Student: The target is an acylphosphatase from Synergistota: MGDHKCVRVIITGIVQGVGFRWRARRTAMALDVHGWIRNRPDGSVEAVLQGPSNLVDEMLDWVSKGPPGAVVMGITTSPCEADPDLPDFQILGSG

The starting antibody Fv, numbered sequentially along each chain, is: VH: QVQLVQSGAEVKKPGASVKVSCKAFGYTFTKYLIHWVRQAPGQGLEWVGWISPLIGKTNYAQKFQGRVTMTRDTSISTAYMELSRLRSDDTAVYYCARDLPQNWAFAIWGQGTMVTVSS VL: DIQMTQSPSSVSASVGDRVTIACRASESIGNELNWYQQRPGKAPQLLIYAASFLHSGVPSRFSGSGSGTDFTLTINSLQPEDFATYYCQQDFDEPFTFGGGTKLEIK

A model of the two together, with the target as the first chain:
């Protein structure tokens, strides 16, 4: 639809060391989805996805499958507060 | 069944513009990027840019910035590339290509459109 | 821009030979390296994506390896249809650059 949303997502599985963050950034930029992505110390990947609801859903579909070599075993989503000042899509340092 | 079909060959004079079309068949046009790649006679491959058919967002190689315009018409599943102020070194075969679902490798290519620029 | 350097620029080989083609990136690109085959007068065709994944329908005599900056395409037991030009291409950062190509000719 025309409304926007912000979704926080935790991706579990074989998802680090497989180019997940780099390919996610390019996909988010092509969809004009704003936010960020990072590796977590527990081996999961965390992202915030913000934009028009239909484009965030396209990004979530991509994330649920991951890049070649990834094995996505679980995905957990929760809503987040939209930040109108978020720049493009960023890769953050491991945290 | 999945294919990209391009418009026919063009002969142009220096200073003119050319617009090449790329019609998609057999898949949901708005789900994938369309990339444009060119190849001068006897030369290698050069990436020109991409367009998102879903939202119309584009990204061009800096070499072409200011001369290339990529558009699309989702009602007929067609992407376009227009190159202006043509010069002889723009003579090339121009390809459109679609990427893979989970990466940006070019799995589906159009047949190519020869653009010849000569006085 | 990430420069992709292929070697050799050409190679002569016989049917049944094993051929290797090298591709070097000017900076680390992880595994984001693709290989294409182009027969004369035809569009390129994808062979390998993500350095080592064989694209659907590509014969198993083709394989890819490498990560970071150094990548290799290997063709085991060359067939007559394999005489073509091969290109590597990075999809790590725009512009998505190609190597200069390696022409594989019959000896």
């Amino acid at each position: 639809m025309g409304d926007h949303k912000c979704v926080r997502v935790i991706i579990t599985g074989i998802v680090q060391g497989v180019g997940f963050r780099w390919r996610a950034r390019r996909t988010a930029m092509a969809l004009d989805v704003h936010g960020w992505i990072r590796n977590r110390p527990d081996g999961s990947v965390e992202a915030v996805l913000q934009g028009p609801s239909n484009l965030v859903d396209e990004m979530l579909d991509w994330v649920s499958k991951g890049p070649p070599g990834a094995v996505v075993m679980g995905i957990t989503t929760s809503p987040c507060e939209a930040d109108p000042d978020l720049p493009d899509f960023q890769i953050l340092g491991s945290g | 069944q999945v294919q990209l079909v391009q418009s026919g060959a063009e002969v142009k004079k220096p200073g003119a513009s050319v617009k090449v079309s790329c019609k998609a068949f057999g898949y949901t046009f708005t789900k994938y990027l369309i990339h444009w790649v060119r190849q001068a006679p006897g030369q290698g491959l050069e990436w020109v840019g991409w367009i998102s058919p879903l939202i119309g967002k584009t990204n061009y190689a800096q070499k072409f910035q200011g001369r290339v315009t990529m558009t699309r018409d989702t009602s007929i599943s067609t992407a376009y590339m227009e190159l202006s102020r043509l010069r002889s070194d723009d003579t090339a075969v121009y390809y459109c290509a679609r990427d893979l679902p989970q990466n940006w490798a070019f799995a589906i290519w159009g047949q190519g459109t020869m653009v010849t620029v000569s006085s | 821009d990430i420069q992709m350097t292929q070697s050799p620029s050409s190679v002569s080989a016989s049917v049944g030979d094993r051929v290797t083609i090298a591709c070097r990136a000017s900076e680390s690109i992880g595994n984001e390296l693709n290989w294409y085959q182009q027969r004369p007068g035809k569009a390129p065709q994808l062979l390998i994506y993500a350095a080592s994944f064989l694209h659907s329908g590509v014969p198993s005599r083709f394989s890819g390896s490498g990560s970071g900056t150094d990548f290799t395409l290997t063709i085991n037991s060359l067939q007559p249809e394999d005489f073509a030009t091969y290109y590597c291409q990075q999809d790590f950062d725009e512009p998505f650059t190609f190597g200069g190509g390696t022409k594989l000719e019959i000896k």

How does it sit?

Tutor: All structures and binding outcomes here are computed, not measured in a lab. Heavy-chain CDR-H2 lies against target Met29 through Asp32 and Leu55, while CDR-H3 reaches Arg23, Arg26 and Trp62. The light chain meets the same arginines, plus target Trp22 and Pro68. Each step edits the incumbent, the best design so far.

Student: Is the light-chain Phe53→Val variant predicted to be a stronger binder?

Tutor: No, it is predicted to be weaker. Phe53 in CDR-L2 rests on target Pro68. Valine may be too short to reach, but the variant has no reliable pose to confirm that.

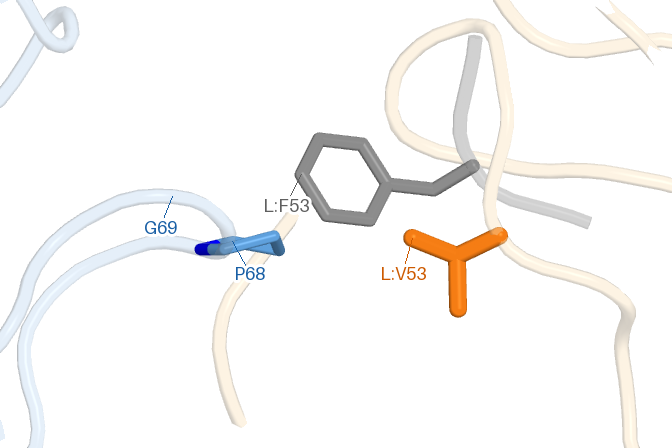
Light-chain Phe53→Val beside target Pro68 and Gly69, with the old side chain gray, the new orange and the target blue. The close-ups each come from a single predicted structure, whose polar contacts are dashed; some don't hold up in repeat predictions, and the text doesn't count them.

Student: Is heavy-chain Trp50→Tyr/light-chain Phe92→Tyr expected to bind less well than the incumbent?

Tutor: Yes, weaker binding is predicted. Trp50 covers target Ala30, while Phe92 touches target Trp22 and makes a backbone hydrogen bond to Arg26. The new contacts are uncertain, and neither edit can be blamed alone.

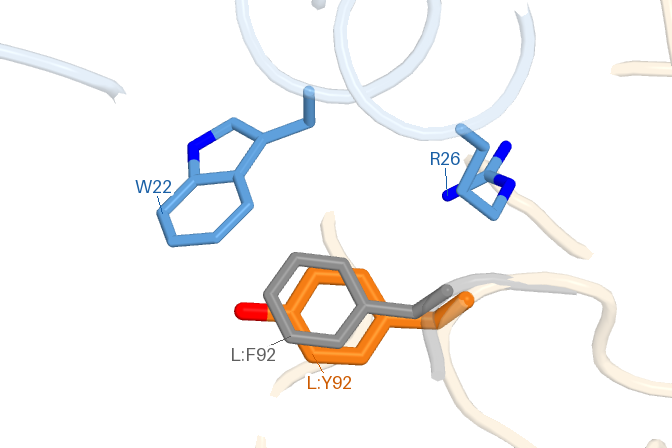
Light-chain Phe92→Tyr beside target Trp22 and Arg26.

Student: In what direction, if any, would heavy-chain Leu33→Ile/light-chain Asp91→Arg move predicted binding?

Tutor: Downward, by prediction. Leu33 touches target Ala30, and Asp91 in CDR-L3 forms a salt bridge with target Arg23. Charge repulsion is plausible, but the edits come together and yield no dependable pose.

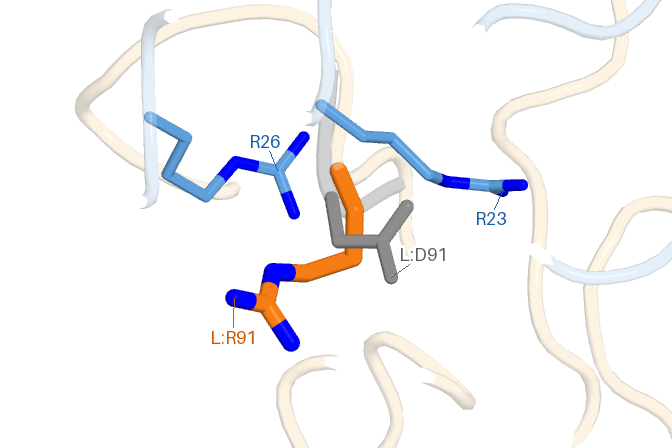
Light-chain Asp91→Arg beside target Arg23 and Arg26.

Student: Is complex formation favoured or disfavoured by light-chain Asp91→Trp?

Tutor: Disfavoured, as modelled. The variant's placement is unclear, but tryptophan cannot keep the salt bridge to target Arg23, suggesting that the acid matters.

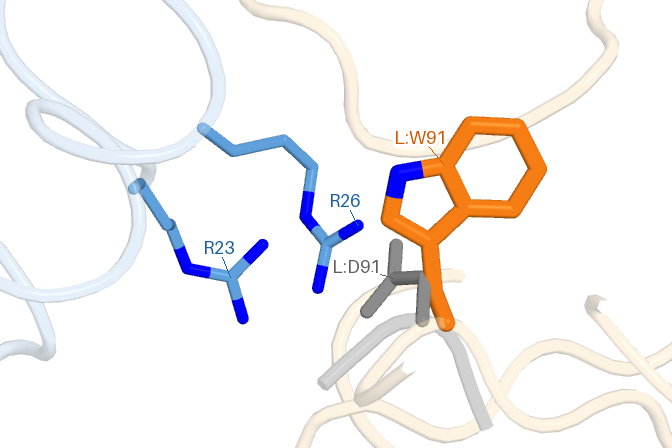
Light-chain Asp91→Trp beside target Arg23 and Arg26.

Student: Is the heavy-chain Asn103→Asp variant modelled as a stronger binder?

Tutor: Yes, it is predicted to be far stronger and becomes the incumbent. Asn103 in CDR-H3 merely rests against target Arg23 and Pro68. Aspartate keeps the proline contact and forms salt bridges with both Arg23 and Arg26. The shapes are nearly identical, so charge probably explains the gain.

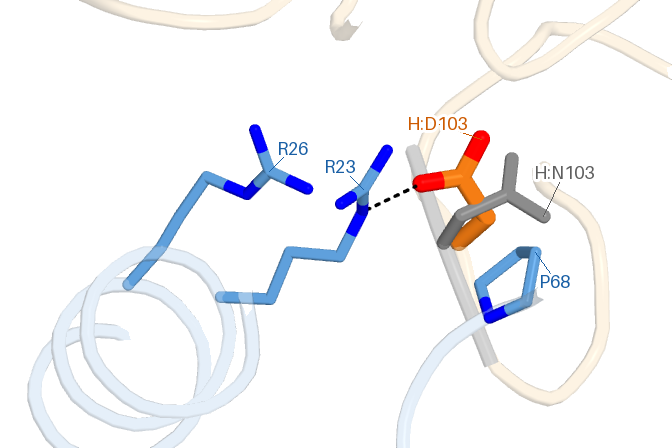
Heavy-chain Asn103→Asp beside target Arg23, Arg26 and Pro68.

Student: Is weaker binding predicted for heavy-chain Leu54→Thr/Ile55→Leu?

Tutor: Yes, much weaker binding is expected. Both original CDR-H2 residues contact target Leu55, and Ile55 also meets target Leu31. Afterwards, the threonine has no lasting contact and the new leucine only grazes target Asp32. The pair apparently gives up a hydrophobic patch.

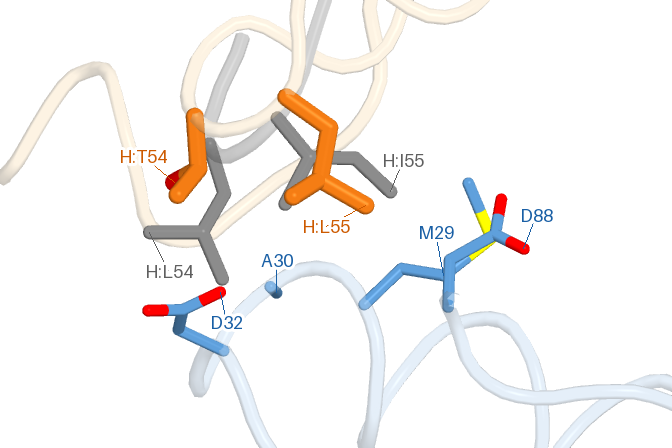
Heavy-chain Leu54→Thr/Ile55→Leu near target Met29, Ala30, Asp32 and Asp88, with the old binder overlaid on the new pose.

Student: Which way, if any, would heavy-chain Ser52→Asn move computed binding?

Tutor: Upward in the prediction, so it is carried forward. Ser52 in CDR-H2 hardly reaches target Ala30, whereas asparagine hydrogen-bonds to that residue's backbone. Its extra length seems to close the gap.

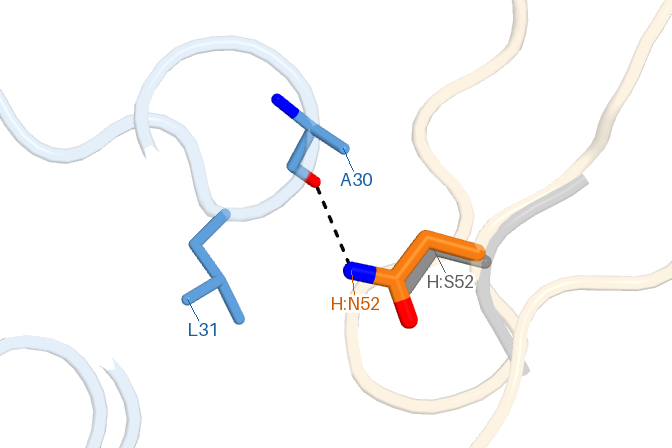
Heavy-chain Ser52→Asn beside target Ala30 and Leu31.

Student: Does heavy-chain Gln102→Leu favour or disfavour the complex?

Tutor: It strongly disfavours it, as computed. Gln102 in CDR-H3 hydrogen-bonds to the backbone of target Trp62 and Gly66 and lies against Trp62 and Lys65. Leucine retains only the Lys65 contact, so losing the amide's bonds is the likely cost.

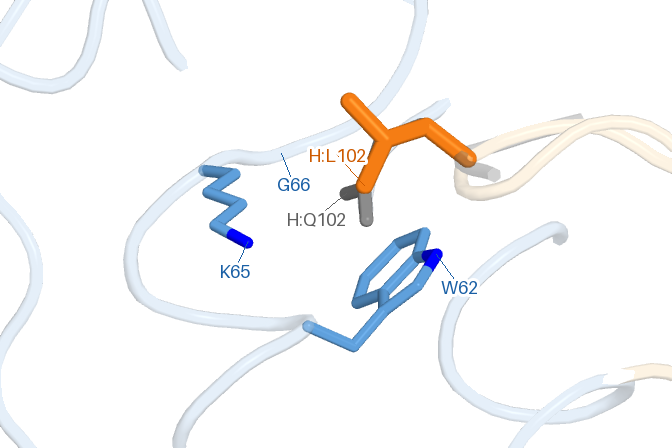
Heavy-chain Gln102→Leu beside target Trp62, Lys65 and Gly66.

Student: Is heavy-chain Trp50→Val/Leu54→Ile expected to make a stronger binder?

Tutor: No, a far weaker one is predicted. The originals contact target Ala30 and Leu55, respectively. Shrinking one and reshaping the other might loosen that fit, but no trustworthy pose shows what happens.

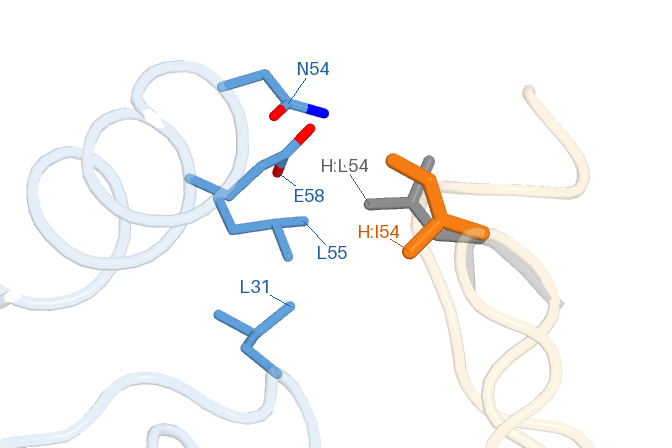
Heavy-chain Leu54→Ile beside target Leu31, Asn54, Leu55 and Glu58.

Student: Is light-chain Asp91→Tyr predicted to bind less well than the incumbent?

Tutor: Yes, much weaker binding is expected. In the incumbent, Asp91 forms its salt bridge with target Arg26. Tyrosine keeps a backbone hydrogen bond there and adds a hydrogen bond to Arg23, while light-chain Phe92 gains a backbone bond to Arg26. However, that arginine loses its salt bridges to both light-chain position 91 and heavy-chain Asp103. Neutral hydrogen bonds seem a poor substitute.

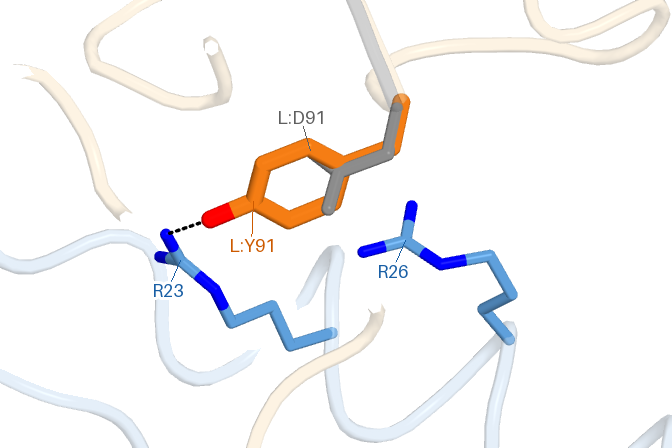
Light-chain Asp91→Tyr beside target Arg23 and Arg26.

Student: In what direction, if any, would heavy-chain Asn52→Leu/Lys57→Met move modelled binding?

Tutor: Sharply downward, by prediction. Asn52 and Lys57 hydrogen-bond to the backbone of target Ala30 and Met29, respectively, and the lysine pairs with target Asp32. Nonpolar side chains cannot do this, which may explain the drop, though their placement is unresolved.

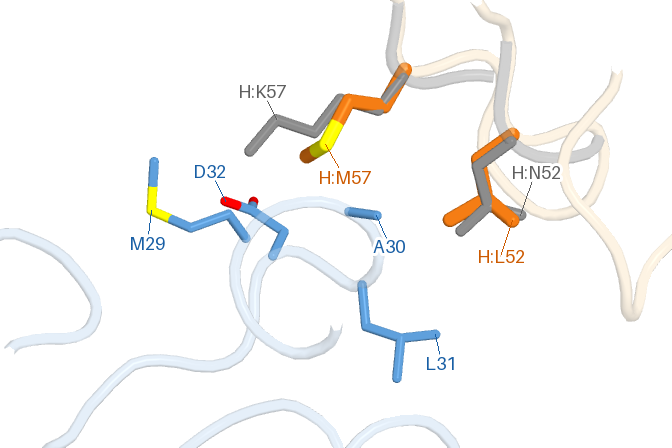
Heavy-chain Asn52→Leu/Lys57→Met near target Met29 through Asp32, with the variant overlaid on the earlier pose.

Student: Is complex formation favoured or disfavoured by light-chain Ala50→Leu?

Tutor: Disfavoured, as modelled. Ala50 in CDR-L2 touches target Pro68. Leucine also reaches target Arg23, but that arginine loses its hydrogen bond with light-chain Asn31 and its packing against light-chain Glu32. The added bulk may crowd these neighbours.

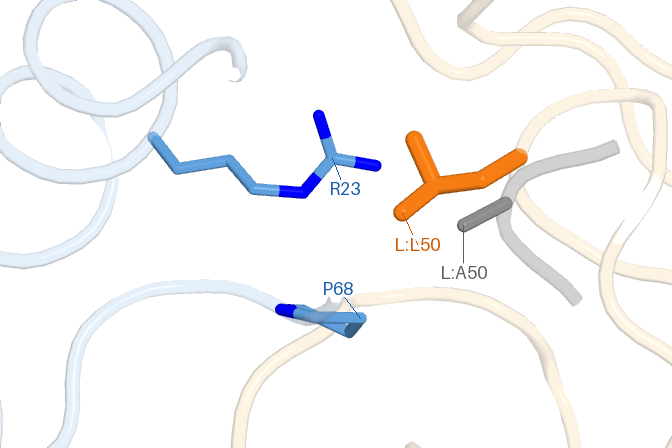
Light-chain Ala50→Leu beside target Arg23 and Pro68.

Student: Is heavy-chain Gln102→Asp/light-chain Phe92→Glu modelled as a stronger binder?

Tutor: No, it is predicted to be much weaker. Asp102 touches only target Pro68, giving up the backbone bonds to Trp62 and Gly66. Glu92, like the incumbent's Phe92, just brushes target Trp22 and Arg26. The contacts point toward position 102, although this step cannot separate the edits.

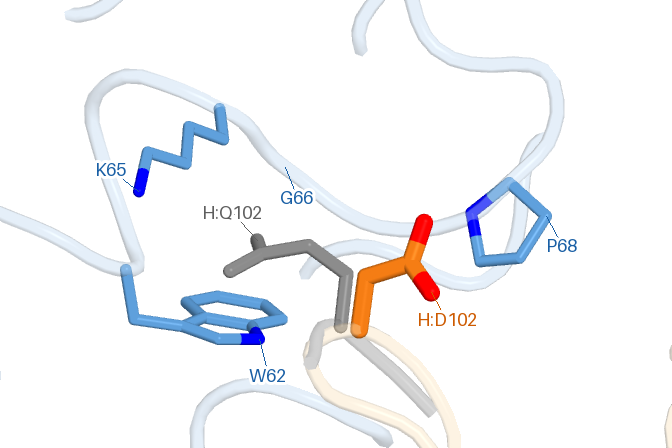
Heavy-chain Gln102→Asp beside target Trp62, Lys65, Gly66 and Pro68.

Student: Is weaker binding predicted for light-chain Phe92→Tyr alone?

Tutor: No, comparable binding is expected, and the incumbent stays. Tyrosine replaces those glancing contacts with packing and a backbone hydrogen bond at target Trp22. The contacts do not explain why no gain follows.

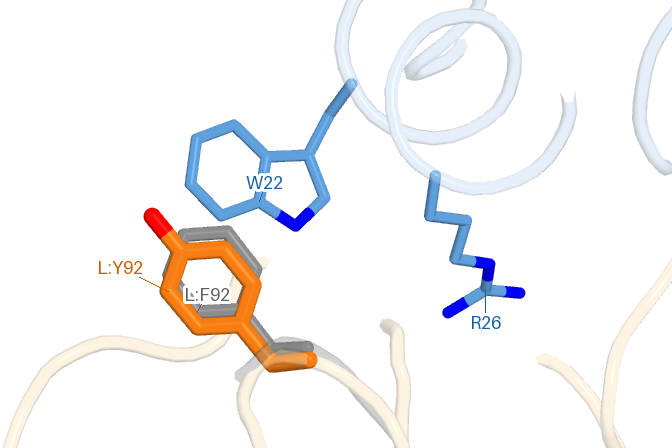
Light-chain Phe92→Tyr beside target Trp22 and Arg26.

Student: Which way, if any, would heavy-chain Asp103→Tyr move predicted binding?

Tutor: Steeply downward, as computed. Tyrosine lies on target Pro67 and Pro68 but forfeits both salt bridges. Light-chain Asp91 switches its bridge from target Arg26 to Arg23, and light-chain Phe92 and Phe96 gain contacts with Arg26. These apparently cannot replace the missing charge.

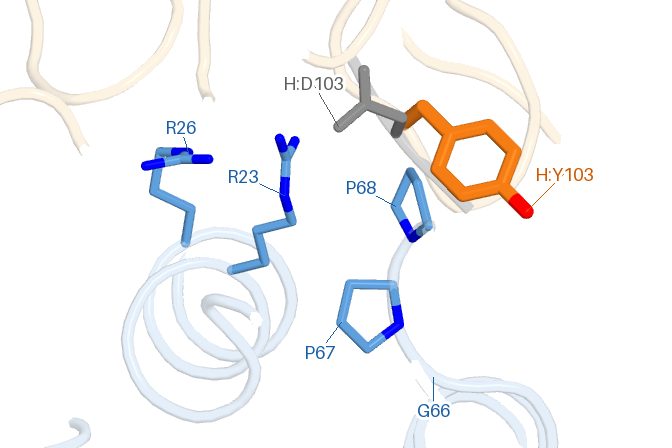
Heavy-chain Asp103→Tyr beside target Arg23, Arg26, Gly66, Pro67 and Pro68.

Student: Is complex formation favoured or disfavoured by light-chain Glu32→Phe/Phe92→Tyr?

Tutor: Favoured in the prediction, and both edits are kept. Glu32 in CDR-L1 forms salt bridges with target Arg23 and Arg26; phenylalanine instead lies against both and Trp22. Tyr92 again packs against Trp22 with a backbone hydrogen bond. Since Tyr92 alone changes little, Phe32 probably drives the gain, perhaps with its help. With two other acids already serving the arginines, a ring may be more useful here.

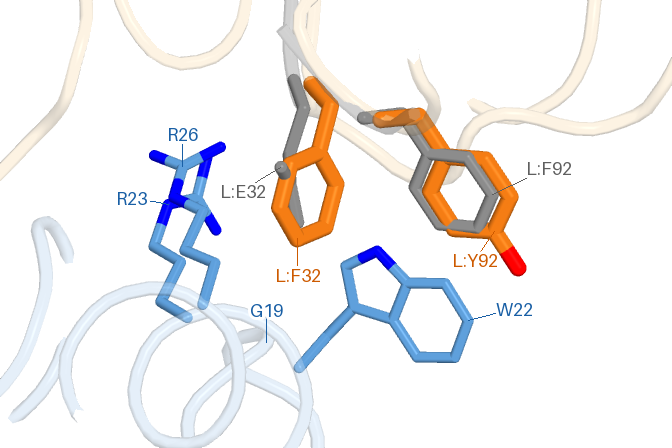
Light-chain Glu32→Phe/Phe92→Tyr beside target Gly19, Trp22, Arg23 and Arg26.

Student: Which design is best overall?

Tutor: The one carrying heavy-chain Ser52→Asn/Asn103→Asp and light-chain Glu32→Phe/Phe92→Tyr. Its interface is confidently modelled, and its predicted binding is far better than the start's.

Its sequence is: VH: QVQLVQSGAEVKKPGASVKVSCKAFGYTFTKYLIHWVRQAPGQGLEWVGWINPLIGKTNYAQKFQGRVTMTRDTSISTAYMELSRLRSDDTAVYYCARDLPQDWAFAIWGQGTMVTVSS VL: DIQMTQSPSSVSASVGDRVTIACRASESIGNFLNWYQQRPGKAPQLLIYAASFLHSGVPSRFSGSGSGTDFTLTINSLQPEDFATYYCQQDYDEPFTFGGGTKLEIK

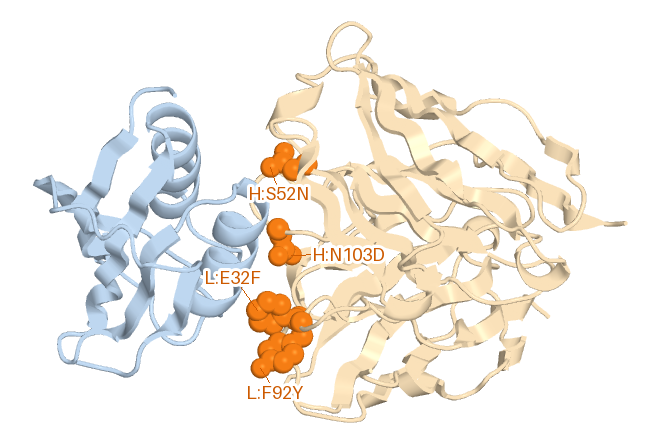
The whole final complex, with the target pale blue, the binder pale orange and side chains that differ from the start as orange spheres.

Student: What does this target want from a binder?

Tutor: The predictions favour aspartates at heavy-chain 103 and light-chain 91 facing the target's Arg23 and Arg26 patch, with aromatic rings at light-chain 32 and 92 beside Trp22. They favour amides at heavy-chain 52 and 102 that reach the target's backbone, and a small Ala50 and a large Phe53 on the light chain against target Pro68.

Paired edits also suggest keeping heavy-chain Trp50, Leu54 and Ile55 over target Ala30, Leu31 and Leu55, and heavy-chain Lys57 beside target Asp32. The predictions argue against trading either aspartate for a ring, removing the backbone-binding amides, or adding bulk at light-chain 50.